# Editing a minibinder against ribosomal protein uL16

The binder covers two adjoining surfaces of large ribosomal subunit protein uL16 from Thermotoga petrophila: an extended N-terminal segment rich in lysine and arginine, and a folded face with a helix, an exposed strand edge and several aromatic side chains. The 77-residue minibinder pairs a strand with each surface and rests its helices alongside.

Target sequence: MLMPRRVKYRKQQRGRMKGKAKGGTFVQFGEWGLKALEPAWITAQQIEACRIAMLRAMKRSGKIWIRIFPDKPYTKKPPESRMGKGKGNVEGWVAVVKPGKILFEVAGVDEETAHEALRYAASKLPIATKVVPRHHIGGEAV

Starting binder sequence: EEDEDEDLDFSKMTVIELVQLIKMIVKSDKSEETKKKRIARYVKQIKKKISKNEEIVINIDIDDDGEIEVYIEIEIN

Predicted starting complex, target first:
């Protein structure tokens, strides 16, 4: 049942994550995905831009999965002898992406719309990518 | 520790950065009560920033080694 709340937080139980698509090199959730062809550090701001671009392309229906997450803190300039002042030592966050990583997935729209959405997301990224379909790799979802 | 959360300027943060705060608090050794309060605060801020036709599910999976995987599911209505 969809609640009136537009944001849900869900924490999964421990010990049940083994066998998930760790590494995330193939489309797992959607019908189409965007695969990285080059390594990169992708900033949180770049991922946000991708989210907005896909939302615009998909308009009124469908689903999007964001499969990368900016876990790596990034400092613009190392402090030589200077400590941060109340803002911590983090200038930003990046996702470390390797070639073959699925970055985003979409579903619930026709093929033309799915490709457009993923291409708009790709335009926000600093690397070459490829739109790929979901293929039959059974057993991983169970 | 708890005053660090009150120093944040949410108006300048993206949705993705707010989800990062949720991941950080989940990973921390703070009490469950503190985690619940901070997560609720961050979720409220995300609600302010998402599009009107956007519904977001923030999924946090924790494995046996304590490693955390985050993925974001967006439904468009």
């Amino acid at each position: 049942m969809l609640m009136p709340r537009r944001v849900k937080y869900r924490k999964q139980q421990r010990g049940r994550m083994k066998g998930k698509a760790k590494g995330g090199t193939f489309v797992q959730f959607g019908e189409w995905g965007l695969k990285a062809l080059e390594p990169a550090w992708i900033t949180a701001q770049q991922i946000e831009a991708c989210r907005i671009a896909m939302l615009r392309a998909m308009k009124r229906s469908g689903k999007i999965w964001i499969r990368i997450f900016p876990d790596k803190p990034y400092t613009k300039k190392p402090p030589e002898s200077r400590m941060g002042k109340g803002k911590g030592n983090v200038e930003g966050w990046v996702a470390v992406v390797k070639p073959g990583k699925i970055l985003f997935e979409v579903a619930g729209v026709d093929e033309e719309t799915a490709h457009e959405a993923l291409r708009y997301a790709a335009s926000k990224l600093p690397i070459a990518t490829k739109v790929v379909p979901r293929h039959h790799i059974g057993g991983e979802a169970v | 520790e708890e005053d660090e959360d009150e120093d944040l300027d949410f108006s300048k943060m993206t949705v993705i950065e707010l989800v990062q705060l949720i991941k950080m608090i989940v990973k921390s050794d703070k009490s469950e009560e503190t985690k619940k309060k901070r997560i609720a605060r961050y979720v409220k801020q995300i609600k302010k920033k998402i599009s009107k036709n956007e519904e977001i599910v923030i999924n946090i999976d924790i494995d046996d080694d304590g490693e955390i995987e985050v993925y974001i599911e967006i439904e468009i209505n």

Nothing here is measured; all structures and outcomes are computed predictions. Edited residues belong to the binder, and their contact partners to the target.

## Mutant 1: Val19Tyr + Val43Tyr

These helical valines touch target Phe69 and Val7, respectively. If both become tyrosine, does predicted binding stay the same?

Result: No, it falls sharply, and the starting design stays. Tyr19 still meets Phe69, but Tyr43 finds no steady partner, and binder Ile46 loses target Val7. The rigid rings may crowd the helices, though either could be responsible.

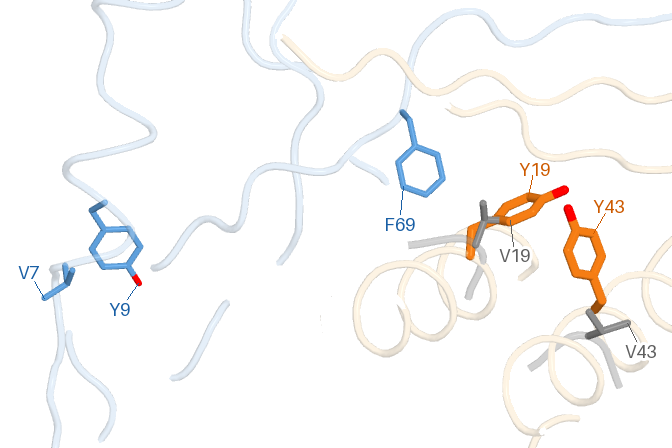
Val43Tyr and Val19Tyr near target Val7, Tyr9 and Phe69, with old side chains gray, new ones orange and target residues blue. Dashes in these pictures mark polar contacts in a single prediction; the text goes by what most predictions agree on, which may be fewer bonds.

## Mutant 2: Gln20Ile + Ile60Met

Helical Gln20 lies against target Phe69 and Trp93; Ile60, in the first strand, touches Tyr9 and pairs with the backbone of Arg10 and Gln12. True or false: these edits change predicted binding very little.

Result: False; it improves, and both edits carry forward. Met60 keeps the same partners, while Ile20 adds target Pro70. A nonpolar side chain plausibly suits this ring-lined patch, but neither edit is tested alone.

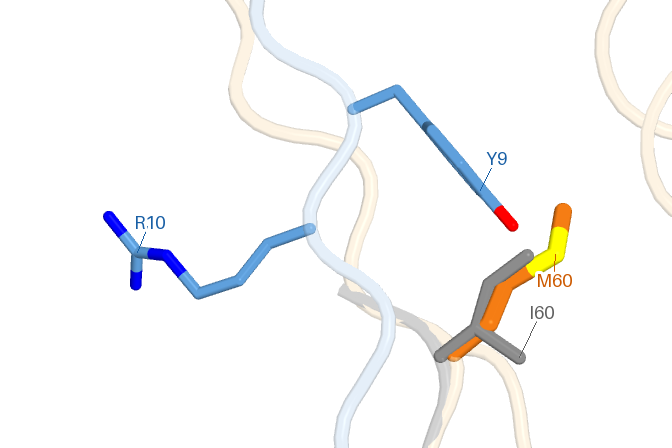
Ile60Met beside target Tyr9 and Arg10.

## Mutant 3: Val70Trp + Ile74Trp + Ile76Glu

Along the second strand, Val70 touches target Phe69; Ile74 meets Arg51, Ile64 and Ile66; and Ile76 meets Leu55, Met58, Arg60 and Ser61. Is this mutant a stronger or weaker candidate?

Result: Much weaker, by prediction, so it is dropped. Glu76 forms a salt bridge with Arg60 but leaves Leu55 and Met58. Trp74 trades Ile66 for Leu55, and Trp70 adds Tyr9. Extra bulk and charge probably disturb a close nonpolar fit.

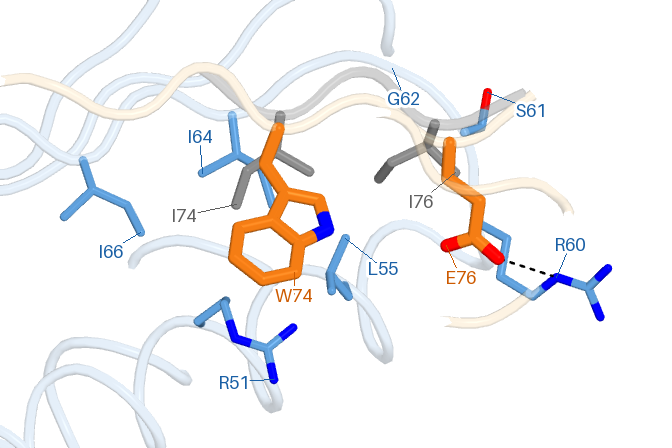
Ile74Trp and Ile76Glu among target Arg51, Leu55, Arg60, Ile64 and Ile66.

## Mutant 4: Glu17Arg + Lys52Met + Asp61Ile

Helical Glu17 hydrogen-bonds to target Gln45, loop residue Lys52 has no steady partner, and strand residue Asp61 touches Arg14. With only these edits, is binding expected to hold level?

Result: Yes, roughly, and the edits are not kept. Arg17 loses the hydrogen bond and grazes Trp93, Met52 stays unengaged, and Ile61 still touches Arg14. These positions appear tolerant.

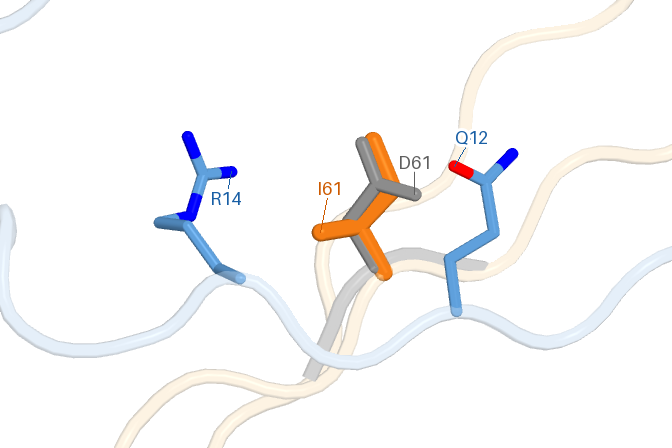
Asp61Ile near target Gln12 and Arg14.

## Mutant 5: Lys47Glu + Ser51Ala + Asn59His

In the best design so far, helical Lys47 touches target Val7, loop residue Ser51 lacks a steady contact, and strand residue Asn59 grazes Arg10. True or false: predicted binding hardly moves.

Result: False; it improves, and all three edits are kept. Glu47 hydrogen-bonds to the backbone of Arg6 and Val7, Ala51's backbone bonds to Arg6, and His59 still only grazes Arg10. Replacing a positive charge with a negative one may suit this basic segment, although the credit cannot be divided.

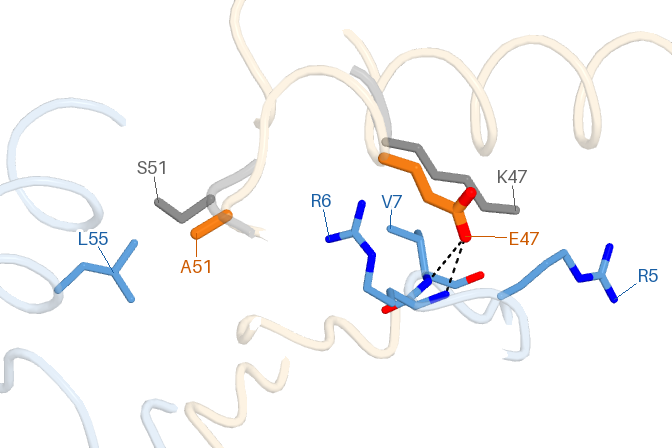
Lys47Glu and Ser51Ala with target Arg5, Arg6, Val7 and Leu55.

## Mutant 6: Ile62Gln + Tyr71Leu

Ile62, in the first strand, touches target Lys11 and Gln13 and pairs with Gln12 and Arg14; Tyr71, in the second, touches Phe29. Does this mutant promise stronger or weaker binding?

Result: Neither; it is predicted to be equivalent and is set aside. Gln62 hydrogen-bonds to Lys11 but loses its backbone pairing, while Leu71 adds Trp65 and Arg67. Gains may offset losses.

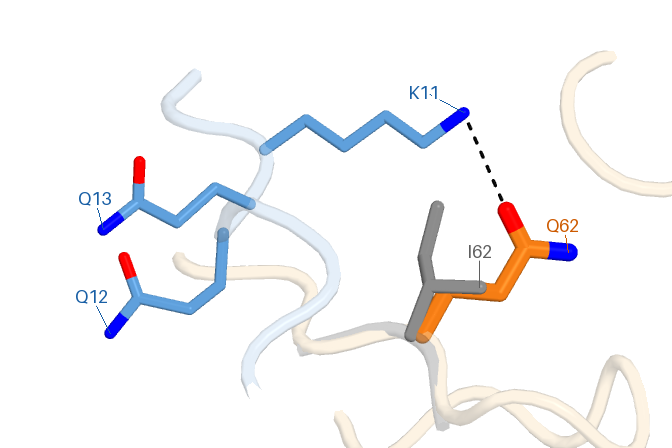
Ile62Gln beside target Lys11, Gln12 and Gln13.

## Mutant 7: Thr14His + Val70Lys

Loop residue Thr14 rests on target Glu48, and strand residue Val70 on Phe69. If nothing else changes, does modelled binding stay the same?

Result: No, it drops steeply, and the pair is discarded. Both contacts persist, and Lys70 gains a salt bridge to Asp71, but binder Ile20 loses target Phe69. A charge in this nonpolar cluster may cost more than the bridge repays.

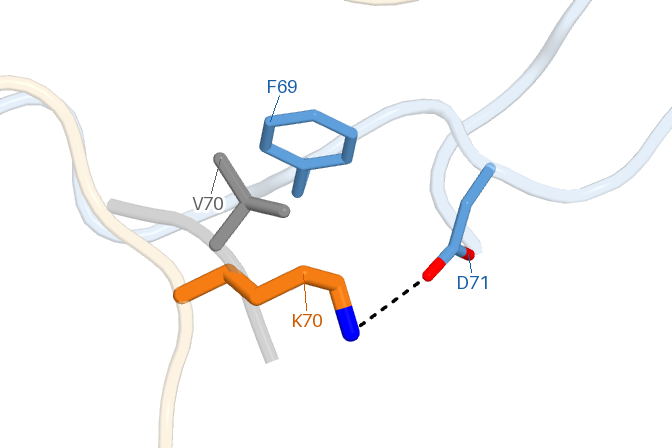
Val70Lys with target Phe69 and Asp71.

## Mutant 8: Ile50Tyr + Ile74Met

Loop residue Ile50 leans on target Arg6, and strand residue Ile74 on Arg51 and Ile64. True or false: the edits make little difference to computed binding.

Result: False; it deteriorates greatly, and neither is kept. Tyr50 only brushes the target, Met74 shifts its side chain from Ile64 to Leu55, and binder Val15 loses target Arg51. Isoleucine's compact, branched shape may matter at either site.

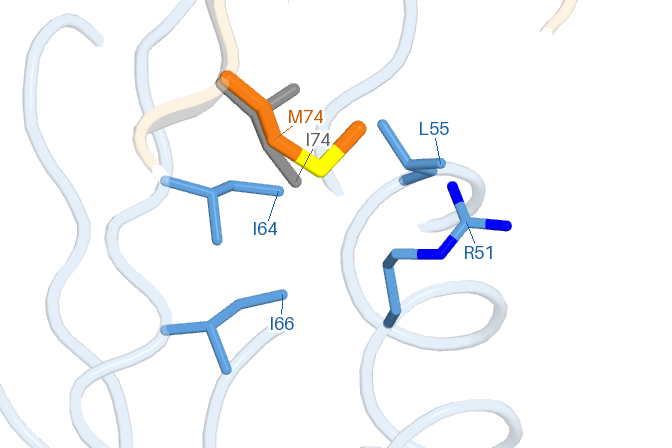
Ile74Met among target Arg51, Leu55, Ile64 and Ile66.

## Mutant 9: Ile22Val + Val57Gln

Helical Ile22 touches target Tyr9, and strand residue Val57 touches Arg10. Is the mutant likely to bind more strongly or more weakly?

Result: Neither; predicted binding is similar, and the best design so far stands. Val22 still reaches Tyr9, and Gln57 settles against Lys8 instead. Both sites seem to allow some variation.

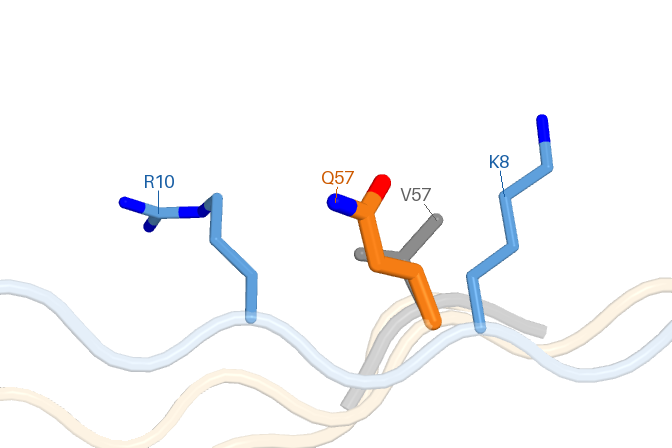
Val57Gln near target Lys8 and Arg10.

## Mutant 10: Ile39Phe + Glu75Tyr

Helical Ile39 meets target Tyr9, and strand residue Glu75 meets Lys63. With aromatic rings at both positions, does predicted binding remain the same?

Result: Yes, about the same, so neither is adopted. Each ring keeps its predecessor's partner, while binder Ile22 loses target Tyr9. The larger side chains apparently offer no net advantage.

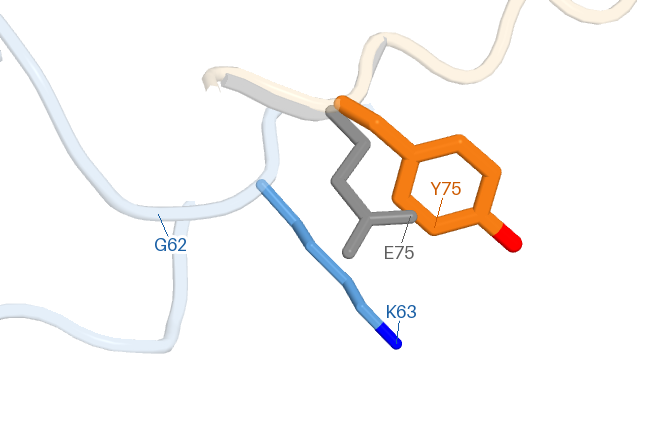
Glu75Tyr beside target Gly62 and Lys63.

## Mutant 11: Lys52Asp + Ile76Glu

Loop residue Lys52 grazes target Arg6; Ile76 touches the patch around Leu55 and Met58 and pairs with Gly62's backbone. True or false: expected binding changes very little.

Result: False; it weakens, and the edits are dropped. Asp52 remains marginal. Glu76 again forms a salt bridge with Arg60, but loses Met58, Ser61 and the backbone pairing. Nonpolar packing here seems more valuable than matching the target's charge.

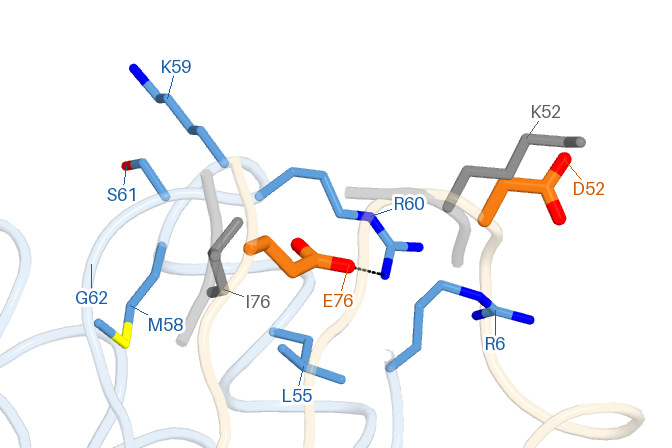
Ile76Glu and Lys52Asp with target Arg6, Leu55, Met58, Arg60 and Gly62.

## Mutant 12: Asp63Ile + Glu75Gln

Asp63, ending the first strand, bonds through its backbone to target Gln13; Glu75 touches Lys63. Do these edits make a stronger or weaker candidate?

Result: Neither, according to the prediction, and they are not retained. Ile63 exchanges the Gln13 bond for contact with Arg14, and Gln75 adds a hydrogen bond to Gly62's backbone. Neither negative charge appears essential.

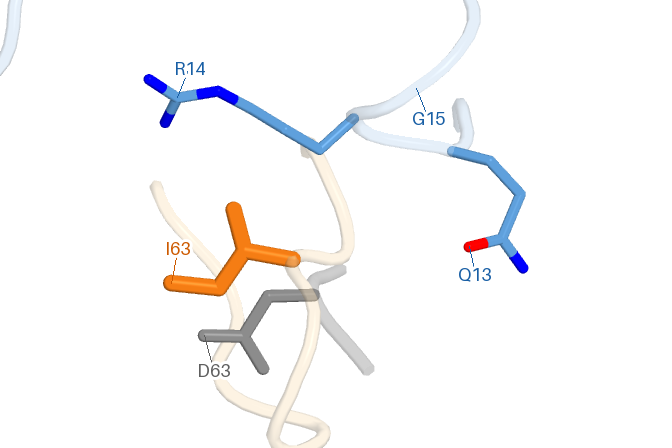
Asp63Ile near target Gln13, Arg14 and Gly15.

## Mutant 13: Asn53Leu + Ile56His

Loop residue Asn53 brushes target Lys59 and Arg60, while strand residue Ile56 pairs with the backbone of Arg6 and Lys8. Would these edits alone leave predicted binding unchanged?

Result: No, it declines severely, and the mutant is rejected. The binder cannot be placed reliably on the target, so contacts offer no explanation. One possibility is that histidine destabilizes the pairing strand.

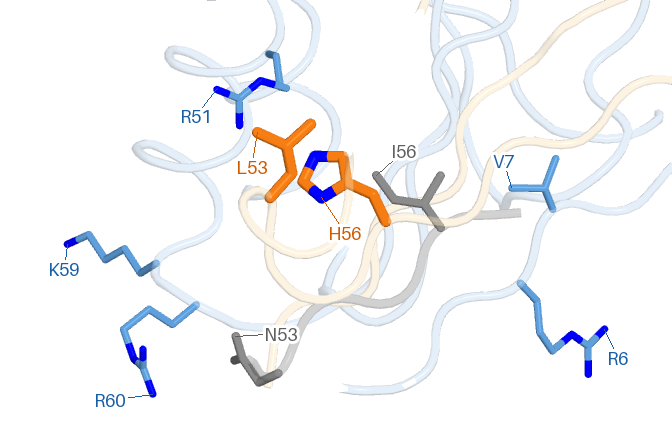
Ile56His and Asn53Leu with target Arg6, Val7, Arg51, Lys59 and Arg60.

## Mutant 14: Ile58Lys + Asp61Ala + Asp64Pro

In the first strand, Ile58 pairs with target Lys8 and Arg10, and Asp61 forms a salt bridge with Arg14; loop residue Asp64 touches Gly15. True or false: modelled binding is scarcely affected.

Result: False; it is far poorer, and nothing carries forward. No dependable bound arrangement emerges. Lysine beside a basic segment, the removed salt bridge and proline's backbone constraint could each contribute.

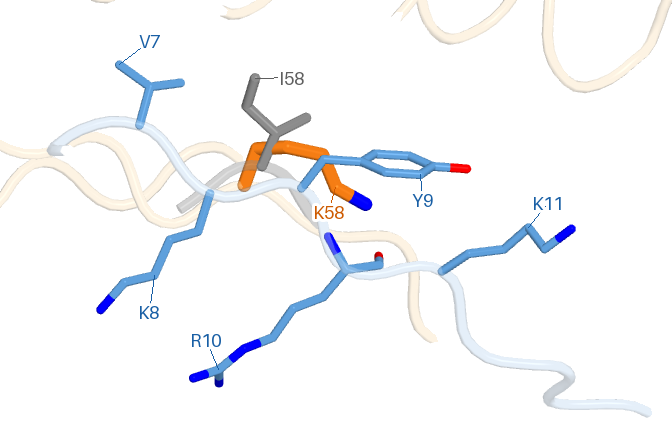
Ile58Lys, laid onto the earlier design's pose, beside target Val7 through Lys11.

## Mutant 15: Glu54Tyr + Met60Gln

Glu54, starting the first strand, forms a salt bridge with target Arg51, bonds to Arg6 and touches Leu55; Met60 rests on Tyr9. Is stronger or weaker binding expected?

Result: Much weaker in the prediction, so both are discarded. Tyr54 retains only Leu55. Gln60 adds a hydrogen bond to Tyr9 and touches Lys11, but binder Ile62 loses its pairing with target Gln12. The missing bridge or a loosened strand may be responsible.

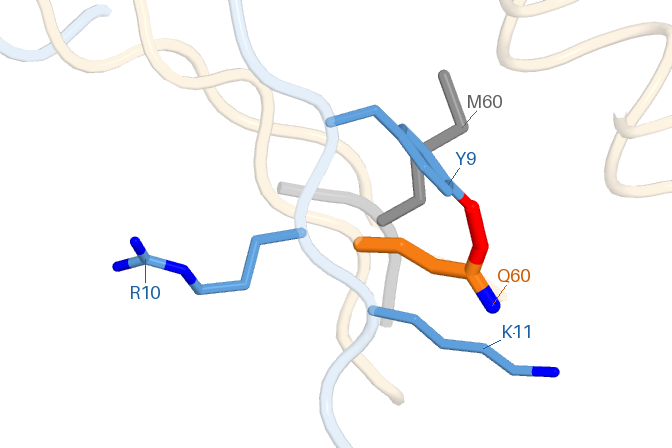
Met60Gln beside target Tyr9, Arg10 and Lys11.

## Mutant 16: Ile20Gln + Met60Ile

Ile20 touches target Phe69, Pro70 and Trp93, and Met60 touches Tyr9. If both return to their starting identities, does predicted binding stay level?

Result: No, it decreases, so Ile20 and Met60 remain. Gln20 loses Pro70, and Ile60 keeps its backbone pairing but leaves Tyr9. This supports the inference that the retained pair improves nonpolar packing.

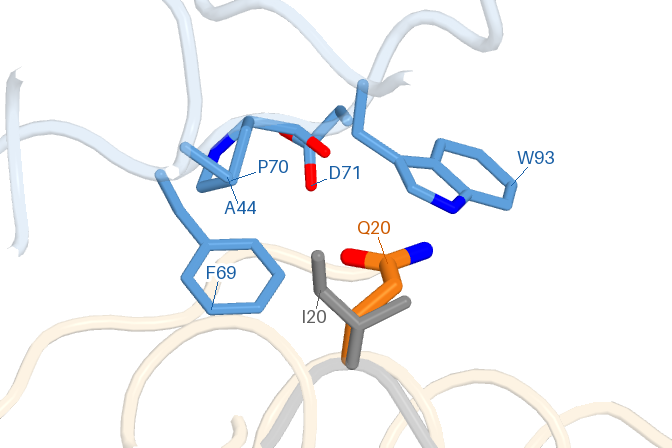
Ile20Gln among target Ala44, Phe69, Pro70, Asp71 and Trp93.

## Mutant 17: Val15Lys + Glu54Gln + Ile76Leu

Helical Val15 touches target Arg51, Glu54 forms a salt bridge with that same arginine, and Ile76 meets Leu55 and Met58. True or false: computed binding barely shifts.

Result: False; it worsens greatly, and the edits are dropped. The binder's placement is too uncertain to read contacts. Adding a positive charge near Arg51 while removing its acidic partner could cause repulsion; leucine's own effect is unknown.

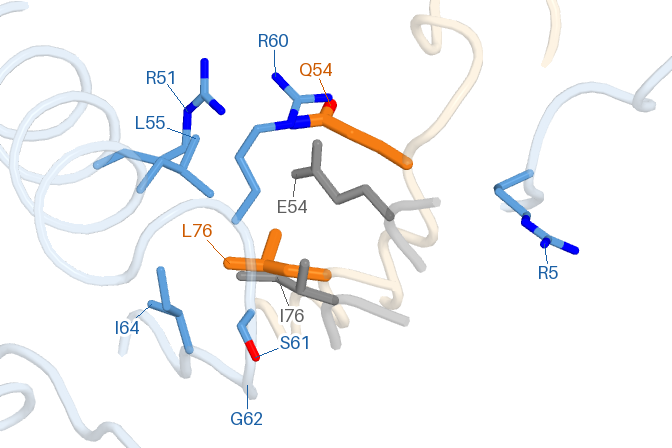
Ile76Leu and Glu54Gln with target Arg5, Arg51, Leu55, Arg60 and Ile64.

## Mutant 18: Lys23Tyr + Val43Met

On the binder's helices, Lys23 touches target Phe69 and forms a salt bridge with Asp71, while Val43 touches Val7. Is this a stronger or weaker candidate?

Result: Stronger, by prediction, and both edits are kept. Tyr23 gives up the bridge but lies against Phe69 and Asp71. Met43 reaches Met3, Pro4, Val7, Lys8 and Tyr9. Its flexible chain may fit where tyrosine's ring does not, though either edit could supply the gain.

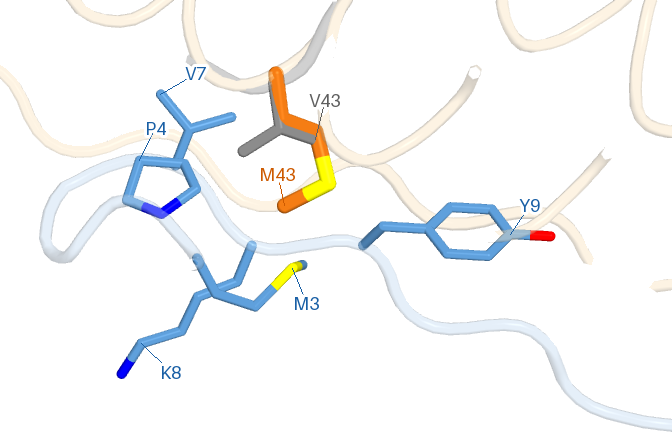
Val43Met among target Met3, Pro4, Val7, Lys8 and Tyr9.

## The overall best design

Mutant 18 is the overall best, predicted to bind far better than the start and with a confidently modelled interface. It carries Gln20Ile + Lys23Tyr + Val43Met + Lys47Glu + Ser51Ala + Asn59His + Ile60Met.

Final binder sequence: EEDEDEDLDFSKMTVIELVILIYMIVKSDKSEETKKKRIARYMKQIEKKIAKNEEIVIHMDIDDDGEIEVYIEIEIN

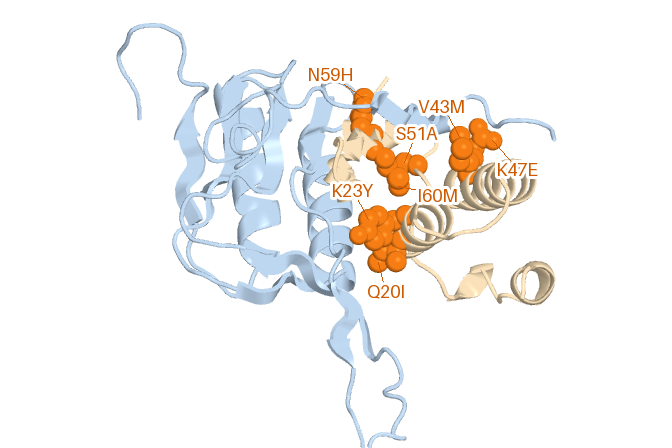
The whole final complex, with the target pale blue, the binder pale orange and side chains that differ from the start as orange spheres.

## What this target wants from a binder

The predictions favor two paired strands: binder positions 56, 58, 60 and 62 along target Arg6 to Arg14, and positions 72, 74 and 76 along target Gly62 to Ile66. Side-chain preferences are inferred from grouped edits, but point to isoleucine at binder 56, 58, 74 and 76, and methionine at 60.

Around target Phe69, Pro70 and Trp93, they favor nonpolar or aromatic cover from binder Val19, Ile20, Tyr23 and Val70. The target's N-terminal segment appears to suit flexible Met43 and acidic Glu47 on the binder, while target Arg51 suits binder Val15 and Glu54.

The predictions argue against lysine at binder 15, 58 or 70, glutamate at 76, and rings at 19, 43, 50, 54, 56, 70 or 74. Although the target is basic, a new salt bridge does not appear to compensate for disturbed nonpolar packing or lost strand pairing.